The target is a DUF433 domain-containing protein from Rhodocyclales.

Target sequence: MSAQLLFLDGNISIDPEICNGKPTLRGKRIAVQTILEYLAAGDSEADILEQYPSLNSEDIRACLACAARLMDGKYELARVA

Starting antibody Fv, with VH and VL each numbered sequentially: VH: EVKLQQSGAELARPGTSVKLSCKASGYTFTSKTIQWIKQRPGQGLEWIGAVHLKIGTTRFSQKFKGKATLTADKSSSTAYMQLSSLSSEDSAVYFCARFRFERTSGETEYETYWGQGTSVTVSA VL: DIVMTQSQKFMSTSIGDRVSITCKASQNIDNFLAWYQQKPGQSPKLLIYSATTRHTGVPDRFIGSESGTDFTLTISNMQSEDLADYFCQQFYSDPSAFGAGTKLELK

Folding the sequences together gives this model.
């Protein structure tokens, strides 16, 4: 089931034609997943911003907020295999 | 000083593959991204994709999905690009680069570091 | 994807002239634009970033300006060492995109 997610005044968007429908920073085509993976690998906010000149601290926080909202949902445990 | 040293020129036959390398030195690249750019003679620059040296995550221009494969060796700070199913359209100079966006109090400085380029020639 | 258009492939000029090279973005990119100089057999050299800021060591005859999605690199008092290819690059979105380039030639 497809959904369109808009956070922080529409700063996060889902578009099937951008990053295979993954959440992205709107207009910048940078996947939220990518930013979260870098953070999980130990990159600081400064390290990430050093690589993406059009991003700011608010964009990093928007990625975290997007993830936090998705975690606030209920998930059913399903057996896969 | 940051340096990006690329592998030597390649001469290849159509339908084969080549693997190019880009070694980073003078800085720790374990948490940094290496970009790859194509330049055909008499044409502009095309962004191919990027690889994160620490975790190996890649991003690609749609045009180059299936053509280019990007990998990284964290221990040697080396990025690799393999070009497959070579044709005459793949004959170009290929650059690796790092784009850095340094932030200070209210100011942002750009630094760009480019390798010397690797020429790939696909003979007919 | 964002397209950067440099409509002038070649420009003929003379030493001492004022030359303007243009680059147009297909959408708003704020000031996330850089200008490069490239001479044959060399890697690109950063001239201007943030649309108007000269990179360290770049002569002040190189002037970057912007108006909306139109960006201009101006060379005042053109010198023989300024004969090169010039291109723009946007850093606003992924993938980063380049203009096709403008080659400066002597008349």
């Amino acid at each position: 089931m497809s959904a369109q997610l808009l956070f922080l005044d529409g700063n996060i968007s889902i578009d099937p034609e951008i990053c295979n429908g993954k959440p992205t920073l709107r207009g910048k085509r940078i996947a939220v997943q990518t930013i979260l993976e870098y953070l999980a690998a130990g990159d600081s906010e400064a390290d990430i911003l050093e690589q993406y000149p059009s991003l700011n601290s608010e964009d990093i926080r928007a990625c975290l907020a997007c993830a936090a909202r998705l975690m606030d949902g209920k998930y059913e445990l399903a057996r896969v295999a | 000083e940051v340096k990006l040293q690329q592998s030597g020129a390649e001469l290849a036959r159509p339908g084969t593959s080549v693997k190019l390398s880009c070694k980073a030195s003078g800085y720790t690249f374990t948490s940094k991204t290496i970009q790859w750019i194509k330049q055909r003679p008499g044409q502009g620059l095309e962004w191919i994709g990027a690889v994160h040296l620490k975790i190996g995550t890649t991003r690609f221009s749609q045009k180059f999905k299936g053509k280019a494969t990007l990998t990284a060796d964290k221990s040697s700070s080396t990025a690799y690009m393999q070009l497959s199913s070579l044709s005459s359209e793949d004959s170009a100079v290929y650059f690796c680069a790092r784009f850095r966006f340094e932030r200070t109090s209210g100011e942002t400085e750009y630094e760009t570091y480019w390798g010397q380029g690797t020429s790939v020639t696909v003979s007919a | 994807d964002i397209v950067m258009t440099q409509s002038q492939k070649f420009m003929s000029t003379s030493i001492g002239d004022r030359v303007s090279i243009t680059c147009k973005a297909s959408q708003n990119i704020d000031n996330f634009l850089a200008w490069y100089q490239q001479k044959p057999g060399q890697s690109p050299k950063l001239l201007i970033y943030s649309a108007t800021t000269r990179h360290t060591g770049v002569p002040d005859r190189f002037i970057g300006s912007e108006s909306g999605t139109d960006f201009t690199l101006t060379i005042s008092n053109m010198q023989s060492e300024d004969l090169a290819d010039y291109f723009c690059q946007q850093f606003y979105s992924d993938p980063s995109a380049f203009g096709a380039g403008t080659k400066l030639e002597l008349k």

All structures and binding outcomes here are computed predictions, not measurements.

Problem: In the starting design, our first template, VH T33 hydrogen-bonds to target Q51. How does VH T33V compare?

Solution: It ranks about the same, so the template stays. Valine packs against target Y38 and Q51, perhaps compensating for the missing hydroxyl. Elsewhere, VH K32 loses its salt bridge to target D47, and VH R103 its hydrogen bond to the target L55 backbone.

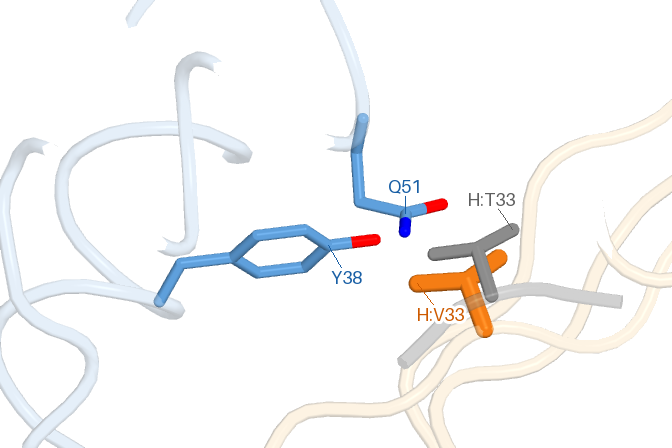
VH T33V beside target Y38 and Q51, with the old side chain gray, the new one orange and target residues blue. Each close-up shows one of several predicted models, with close polar atoms joined by dashes; some don't hold up in repeat predictions, and the text doesn't count them.

Problem: VL D94 pairs backbones with target K28 and packs against target I30, while VH T33 bonds to target Q51. What happens with VH T33M/VL D94G?

Solution: The mutant ranks lower and has no reliable docked structure. Methionine may crowd its site, or glycine may loosen the VL loop, but this pair cannot separate the two.

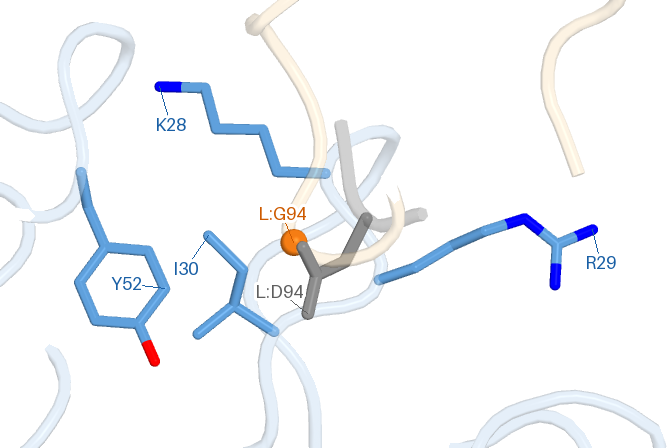
VL D94G, laid onto the template's pose, with target K28, R29, I30 and Y52.

Problem: What about VL D94A alone, at that same contact with target K28 and I30?

Solution: This also ranks lower, with an uncertain binding mode. Alanine keeps the backbone groups that bond to target K28, so the aspartate side chain probably matters in itself.

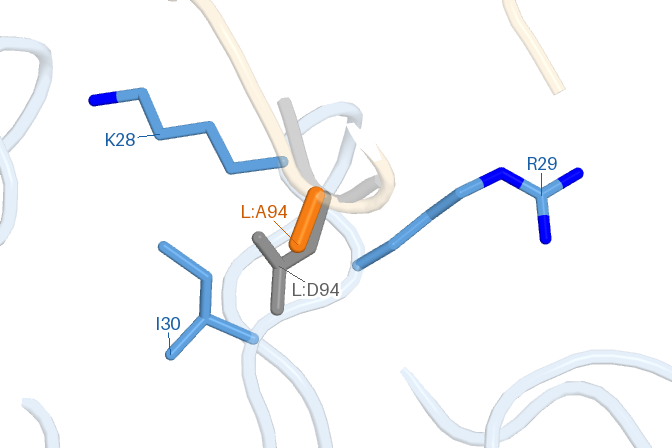
VL D94A, laid onto the template's pose, with target K28, R29 and I30.

Problem: VH R100 lies against target E50 and forms a salt bridge with it. How does VH R100K fare?

Solution: The ranking hardly moves, and arginine stays. Lysine reproduces both interactions, suggesting that either long, positive side chain can serve.

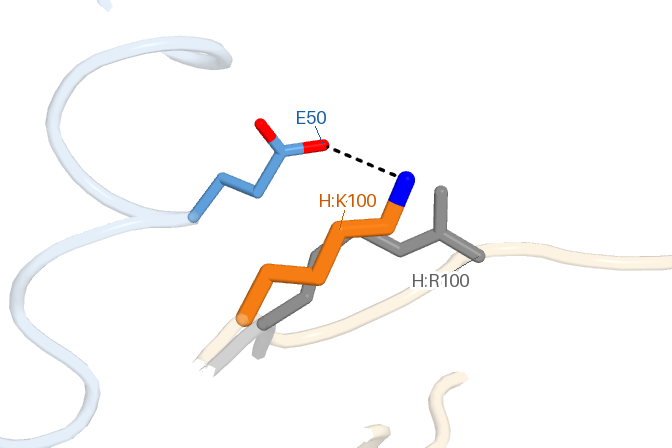
VH R100K beside target E50.

Problem: Next to that salt bridge, VH F101 packs against target E50 and P53 and pairs backbones with E50. What does VH R100N/F101K do?

Solution: It ranks lower, and no dependable pose emerges. The charge at VH 100 and the ring at VH 101 disappear together, so either change could be responsible.

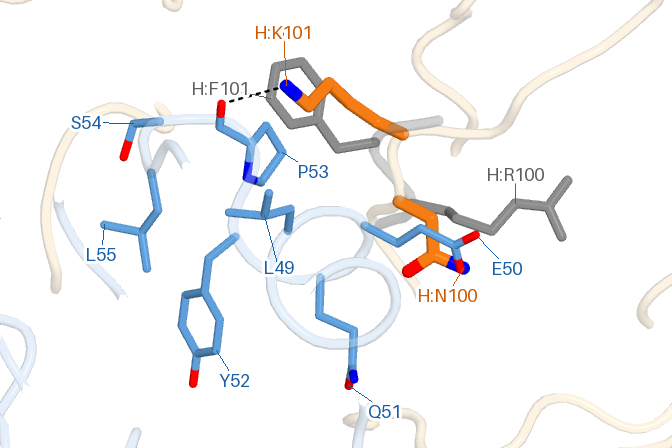
VH R100N/F101K with target residues L49 through L55.

Problem: Suppose VH R100 stays and only the ring against target E50 and P53 changes. Where does VH F101R rank?

Solution: Lower than the template, without a trustworthy placement on the target. Both mutants with a positive residue here do poorly, plausibly because proline's nonpolar ring is better matched by phenylalanine than by a flexible, charged chain.

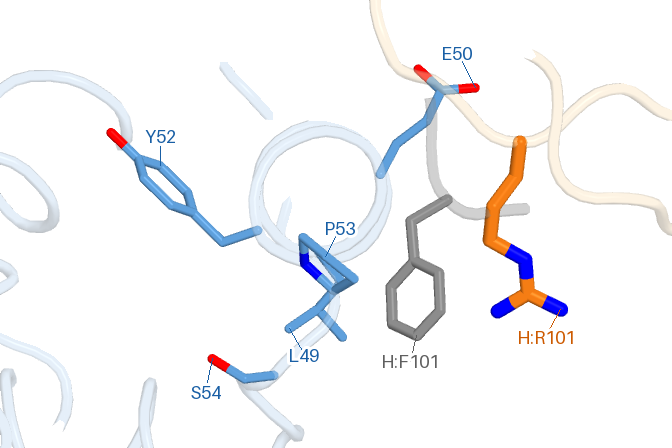
VH F101R, laid onto the template's pose, with target L49, E50, Y52, P53 and S54.

Problem: VL S93 rests against target K28. What is the effect of VL S93G?

Solution: The mutant ranks higher and becomes the template. Glycine only grazes target K28, so the contacts do not explain the gain. Its backbone freedom may help the neighboring VL Y92 and D94 settle.

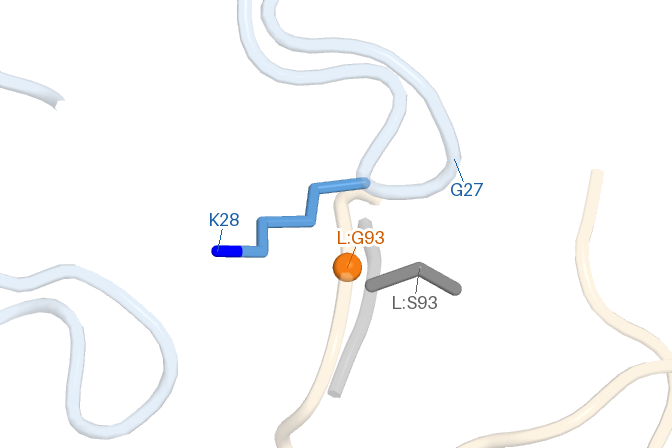
VL S93G near target G27 and K28.

Problem: VH I55 packs against target A41. How does VH I55A compare?

Solution: The two rank about level, and isoleucine stays. Alanine scarcely reaches target A41, and VH R103 loses a hydrogen bond to the target Y52 backbone. Neither interaction appears decisive.

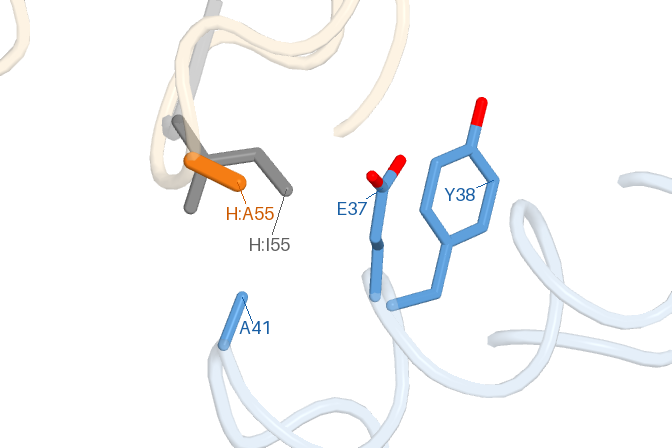
VH I55A near target E37, Y38 and A41.

Problem: VH E102 makes no consistent contact in this template, though it sits near target E50 in the starting design. What follows from VH E102L?

Solution: It ranks higher and is carried forward. Leucine packs against target E50, while VH F101 gives up packing on target E50 and Q51, and VH R103 its bond to the target L49 backbone. Trading a like charge for nonpolar contact probably outweighs those losses.

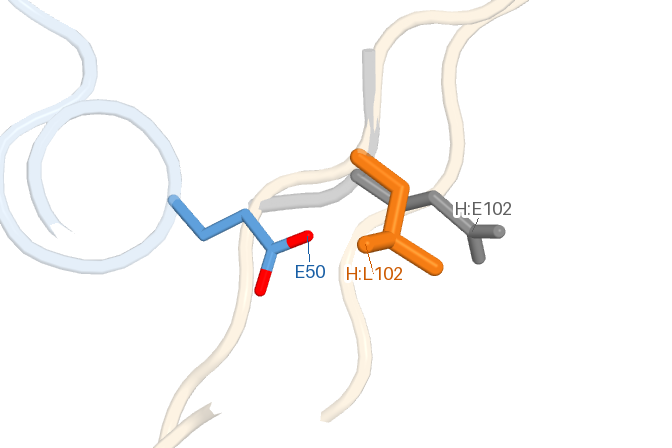
VH E102L beside target E50.

Problem: VH H52 packs against target Y38 and hydrogen-bonds to target D43. How does VH H52N do?

Solution: The mutant ranks lower. Asparagine keeps the packing but misses target D43, and VH S31 loses its bond to target Q51. Contacts regained elsewhere, including the salt bridge from VH K32 to target D47, do not make up for this. Histidine's ring likely provides the reach to engage both partners.

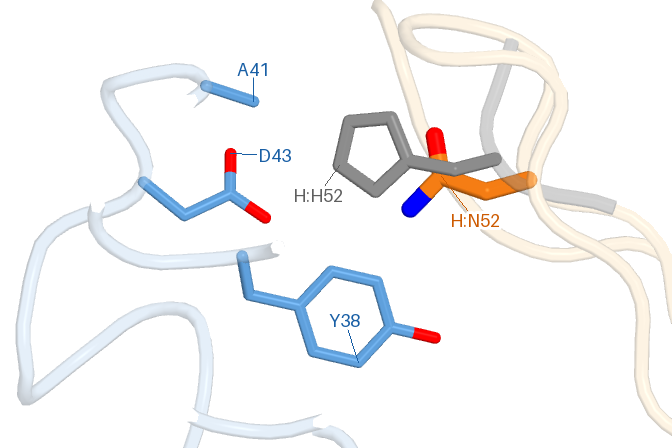
VH H52N with target Y38, A41 and D43.

Problem: VL Y92 packs against target K28 and S54, and its backbone hydrogen-bonds to S54. What happens with VL Y92K?

Solution: It ranks far lower, and the complex cannot be modelled with confidence. Lysine removes a broad packing surface and would bring a positive charge near target K28, either of which could hurt.

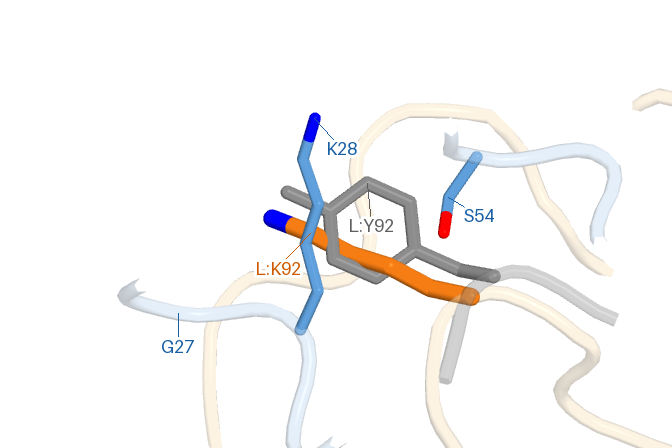
VL Y92K with target G27, K28 and S54.

Problem: How does VL Y92F fare at the same contact with target K28 and S54?

Solution: It ranks roughly even, so tyrosine remains. Phenylalanine preserves the packing and the backbone bond, and VH R59 gains a hydrogen bond to target Y38. Taken with the lysine result, this suggests that the ring matters and the hydroxyl is dispensable.

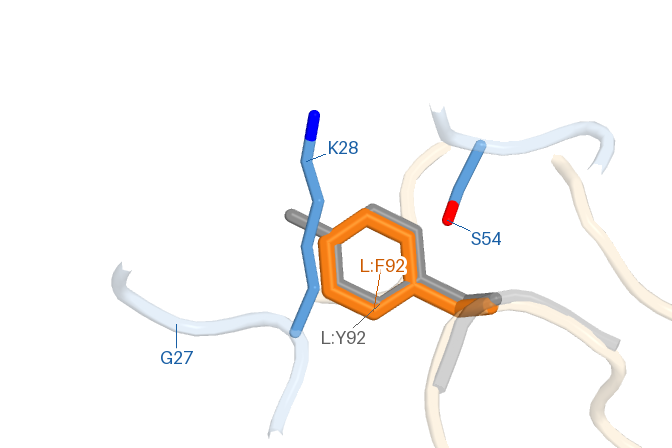
VL Y92F with target G27, K28 and S54.

Problem: In the current template, VH T33 only brushes target Y38 and Q51, and VH T57 only brushes target E37 and Y38. What does VH T33V/T57S do?

Solution: The pair ranks higher, and both edits join the template. Valine packs against target Y38 and Q51, while serine's contacts remain faint. The added packing may help, but VH T33V alone made no clear difference in the starting design, so neither edit can claim the gain.

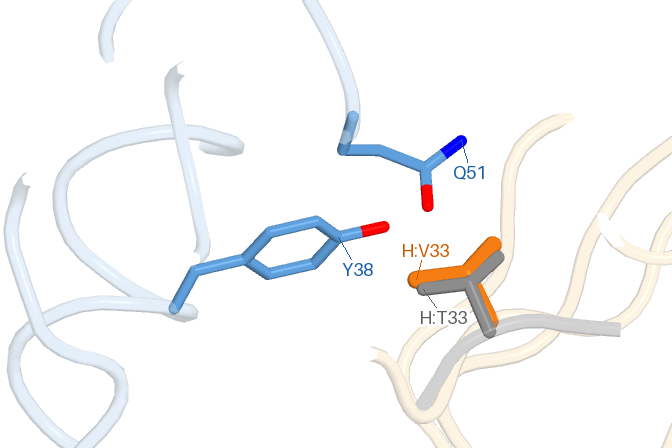
VH T33V beside target Y38 and Q51.

Problem: VH F99 makes marginal contact with target E50 and Q51, as VL G93 does with target K28 and I30. Where does VH F99Y/VL G93Y rank?

Solution: It ranks lower, despite new contacts. The VH Y99 backbone bonds to target Q51, VL Y93 packs along target G27, K28 and R29, and VH F101 and R103 recover earlier interactions. However, VH L102 leaves target E50, VL Q27 loses its bond to the target G27 backbone, and VL D94 stops packing on target Y52. Added bulk may shift the loops, though neither edit is tested alone.

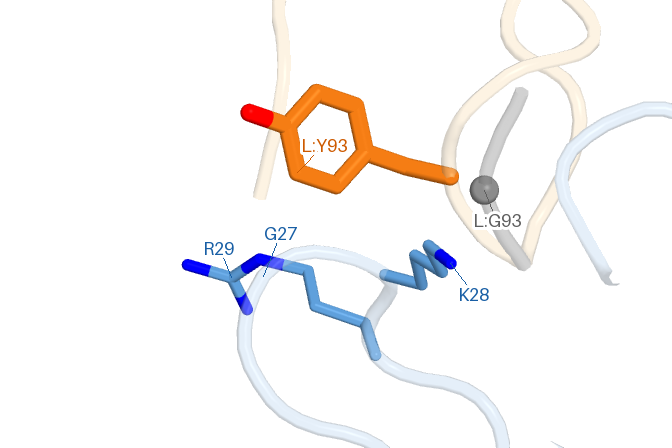
VL G93Y with target G27, K28 and R29.

Problem: VH R59 packs against target T34 and hydrogen-bonds to target Y52. What is the outcome of VH R59I?

Solution: This mutant ranks higher and takes over as the template. Isoleucine keeps the packing on target T34, VL D94 now hydrogen-bonds to target Y52, and VL I2 packs against target R29. The shorter, uncharged side chain may leave target Y52 free for the aspartate.

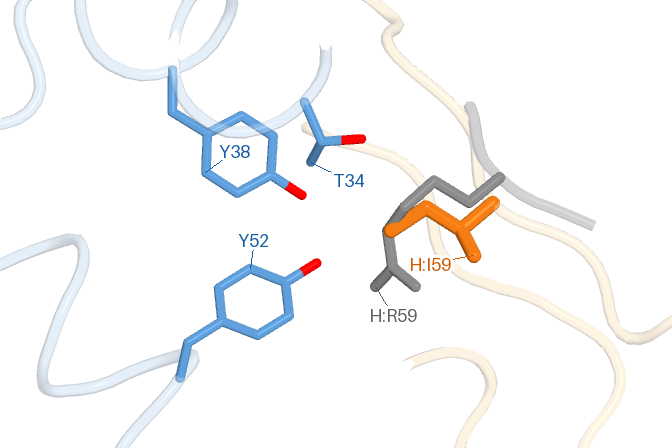
VH R59I with target T34, Y38 and Y52.

Problem: VL F91 packs against target P53. How does VL F91W compare?

Solution: It ranks far lower. Tryptophan makes only glancing contact with target P53 and S54, although VH T30 gains a hydrogen bond to target D47 and VH F101 packs on target E50 again. The larger ring probably cannot sit where phenylalanine does.

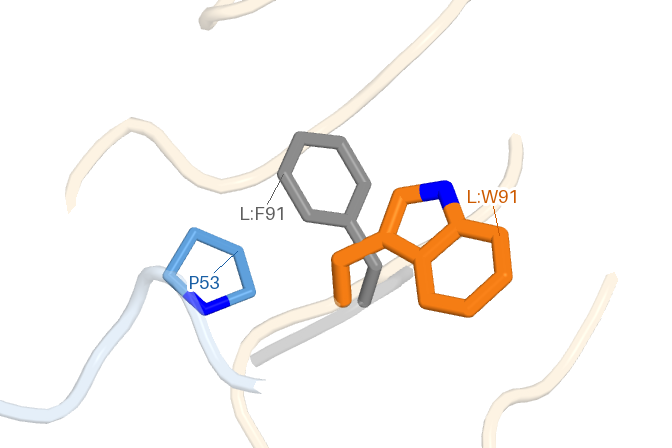
VL F91W beside target P53.

The best design overall carries VH T33V/T57S/R59I/E102L and VL S93G. It ranks far higher than the starting design, and its interface is predicted with confidence.

Final sequence: VH: EVKLQQSGAELARPGTSVKLSCKASGYTFTSKVIQWIKQRPGQGLEWIGAVHLKIGSTIFSQKFKGKATLTADKSSSTAYMQLSSLSSEDSAVYFCARFRFLRTSGETEYETYWGQGTSVTVSA VL: DIVMTQSQKFMSTSIGDRVSITCKASQNIDNFLAWYQQKPGQSPKLLIYSATTRHTGVPDRFIGSESGTDFTLTISNMQSEDLADYFCQQFYGDPSAFGAGTKLELK

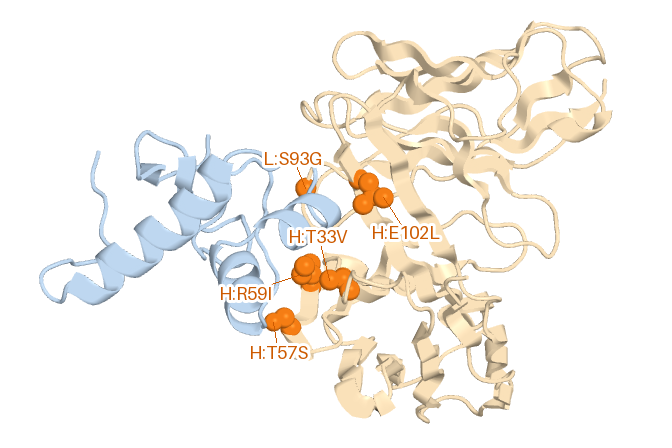
The final complex, with the target pale blue, the binder pale orange and the side chains that differ from the start as orange spheres.

The predictions favor aromatic packing around target P53, S54 and K28: phenylalanine at VH 101 and VL 91, and tyrosine or phenylalanine at VL 92. Target E50 is best met by arginine or lysine at VH 100, alongside nonpolar leucine at VH 102. Near the target's K28 to I30 loop, glycine at VL 93 and aspartate at VL 94 are preferred, the aspartate also bonding to target Y52 once VH 59 is isoleucine.

Around target Y38 and D43, the models favor histidine at VH 52, together with the pairing of VH V33 and S57, the serine bonding to target E37 in the final model. VH 55 tolerates a smaller side chain.

They argue against a positive charge at VH 101 or VL 92, a negative one at VH 102, trimming VL D94, asparagine at VH 52 and tryptophan at VL 91.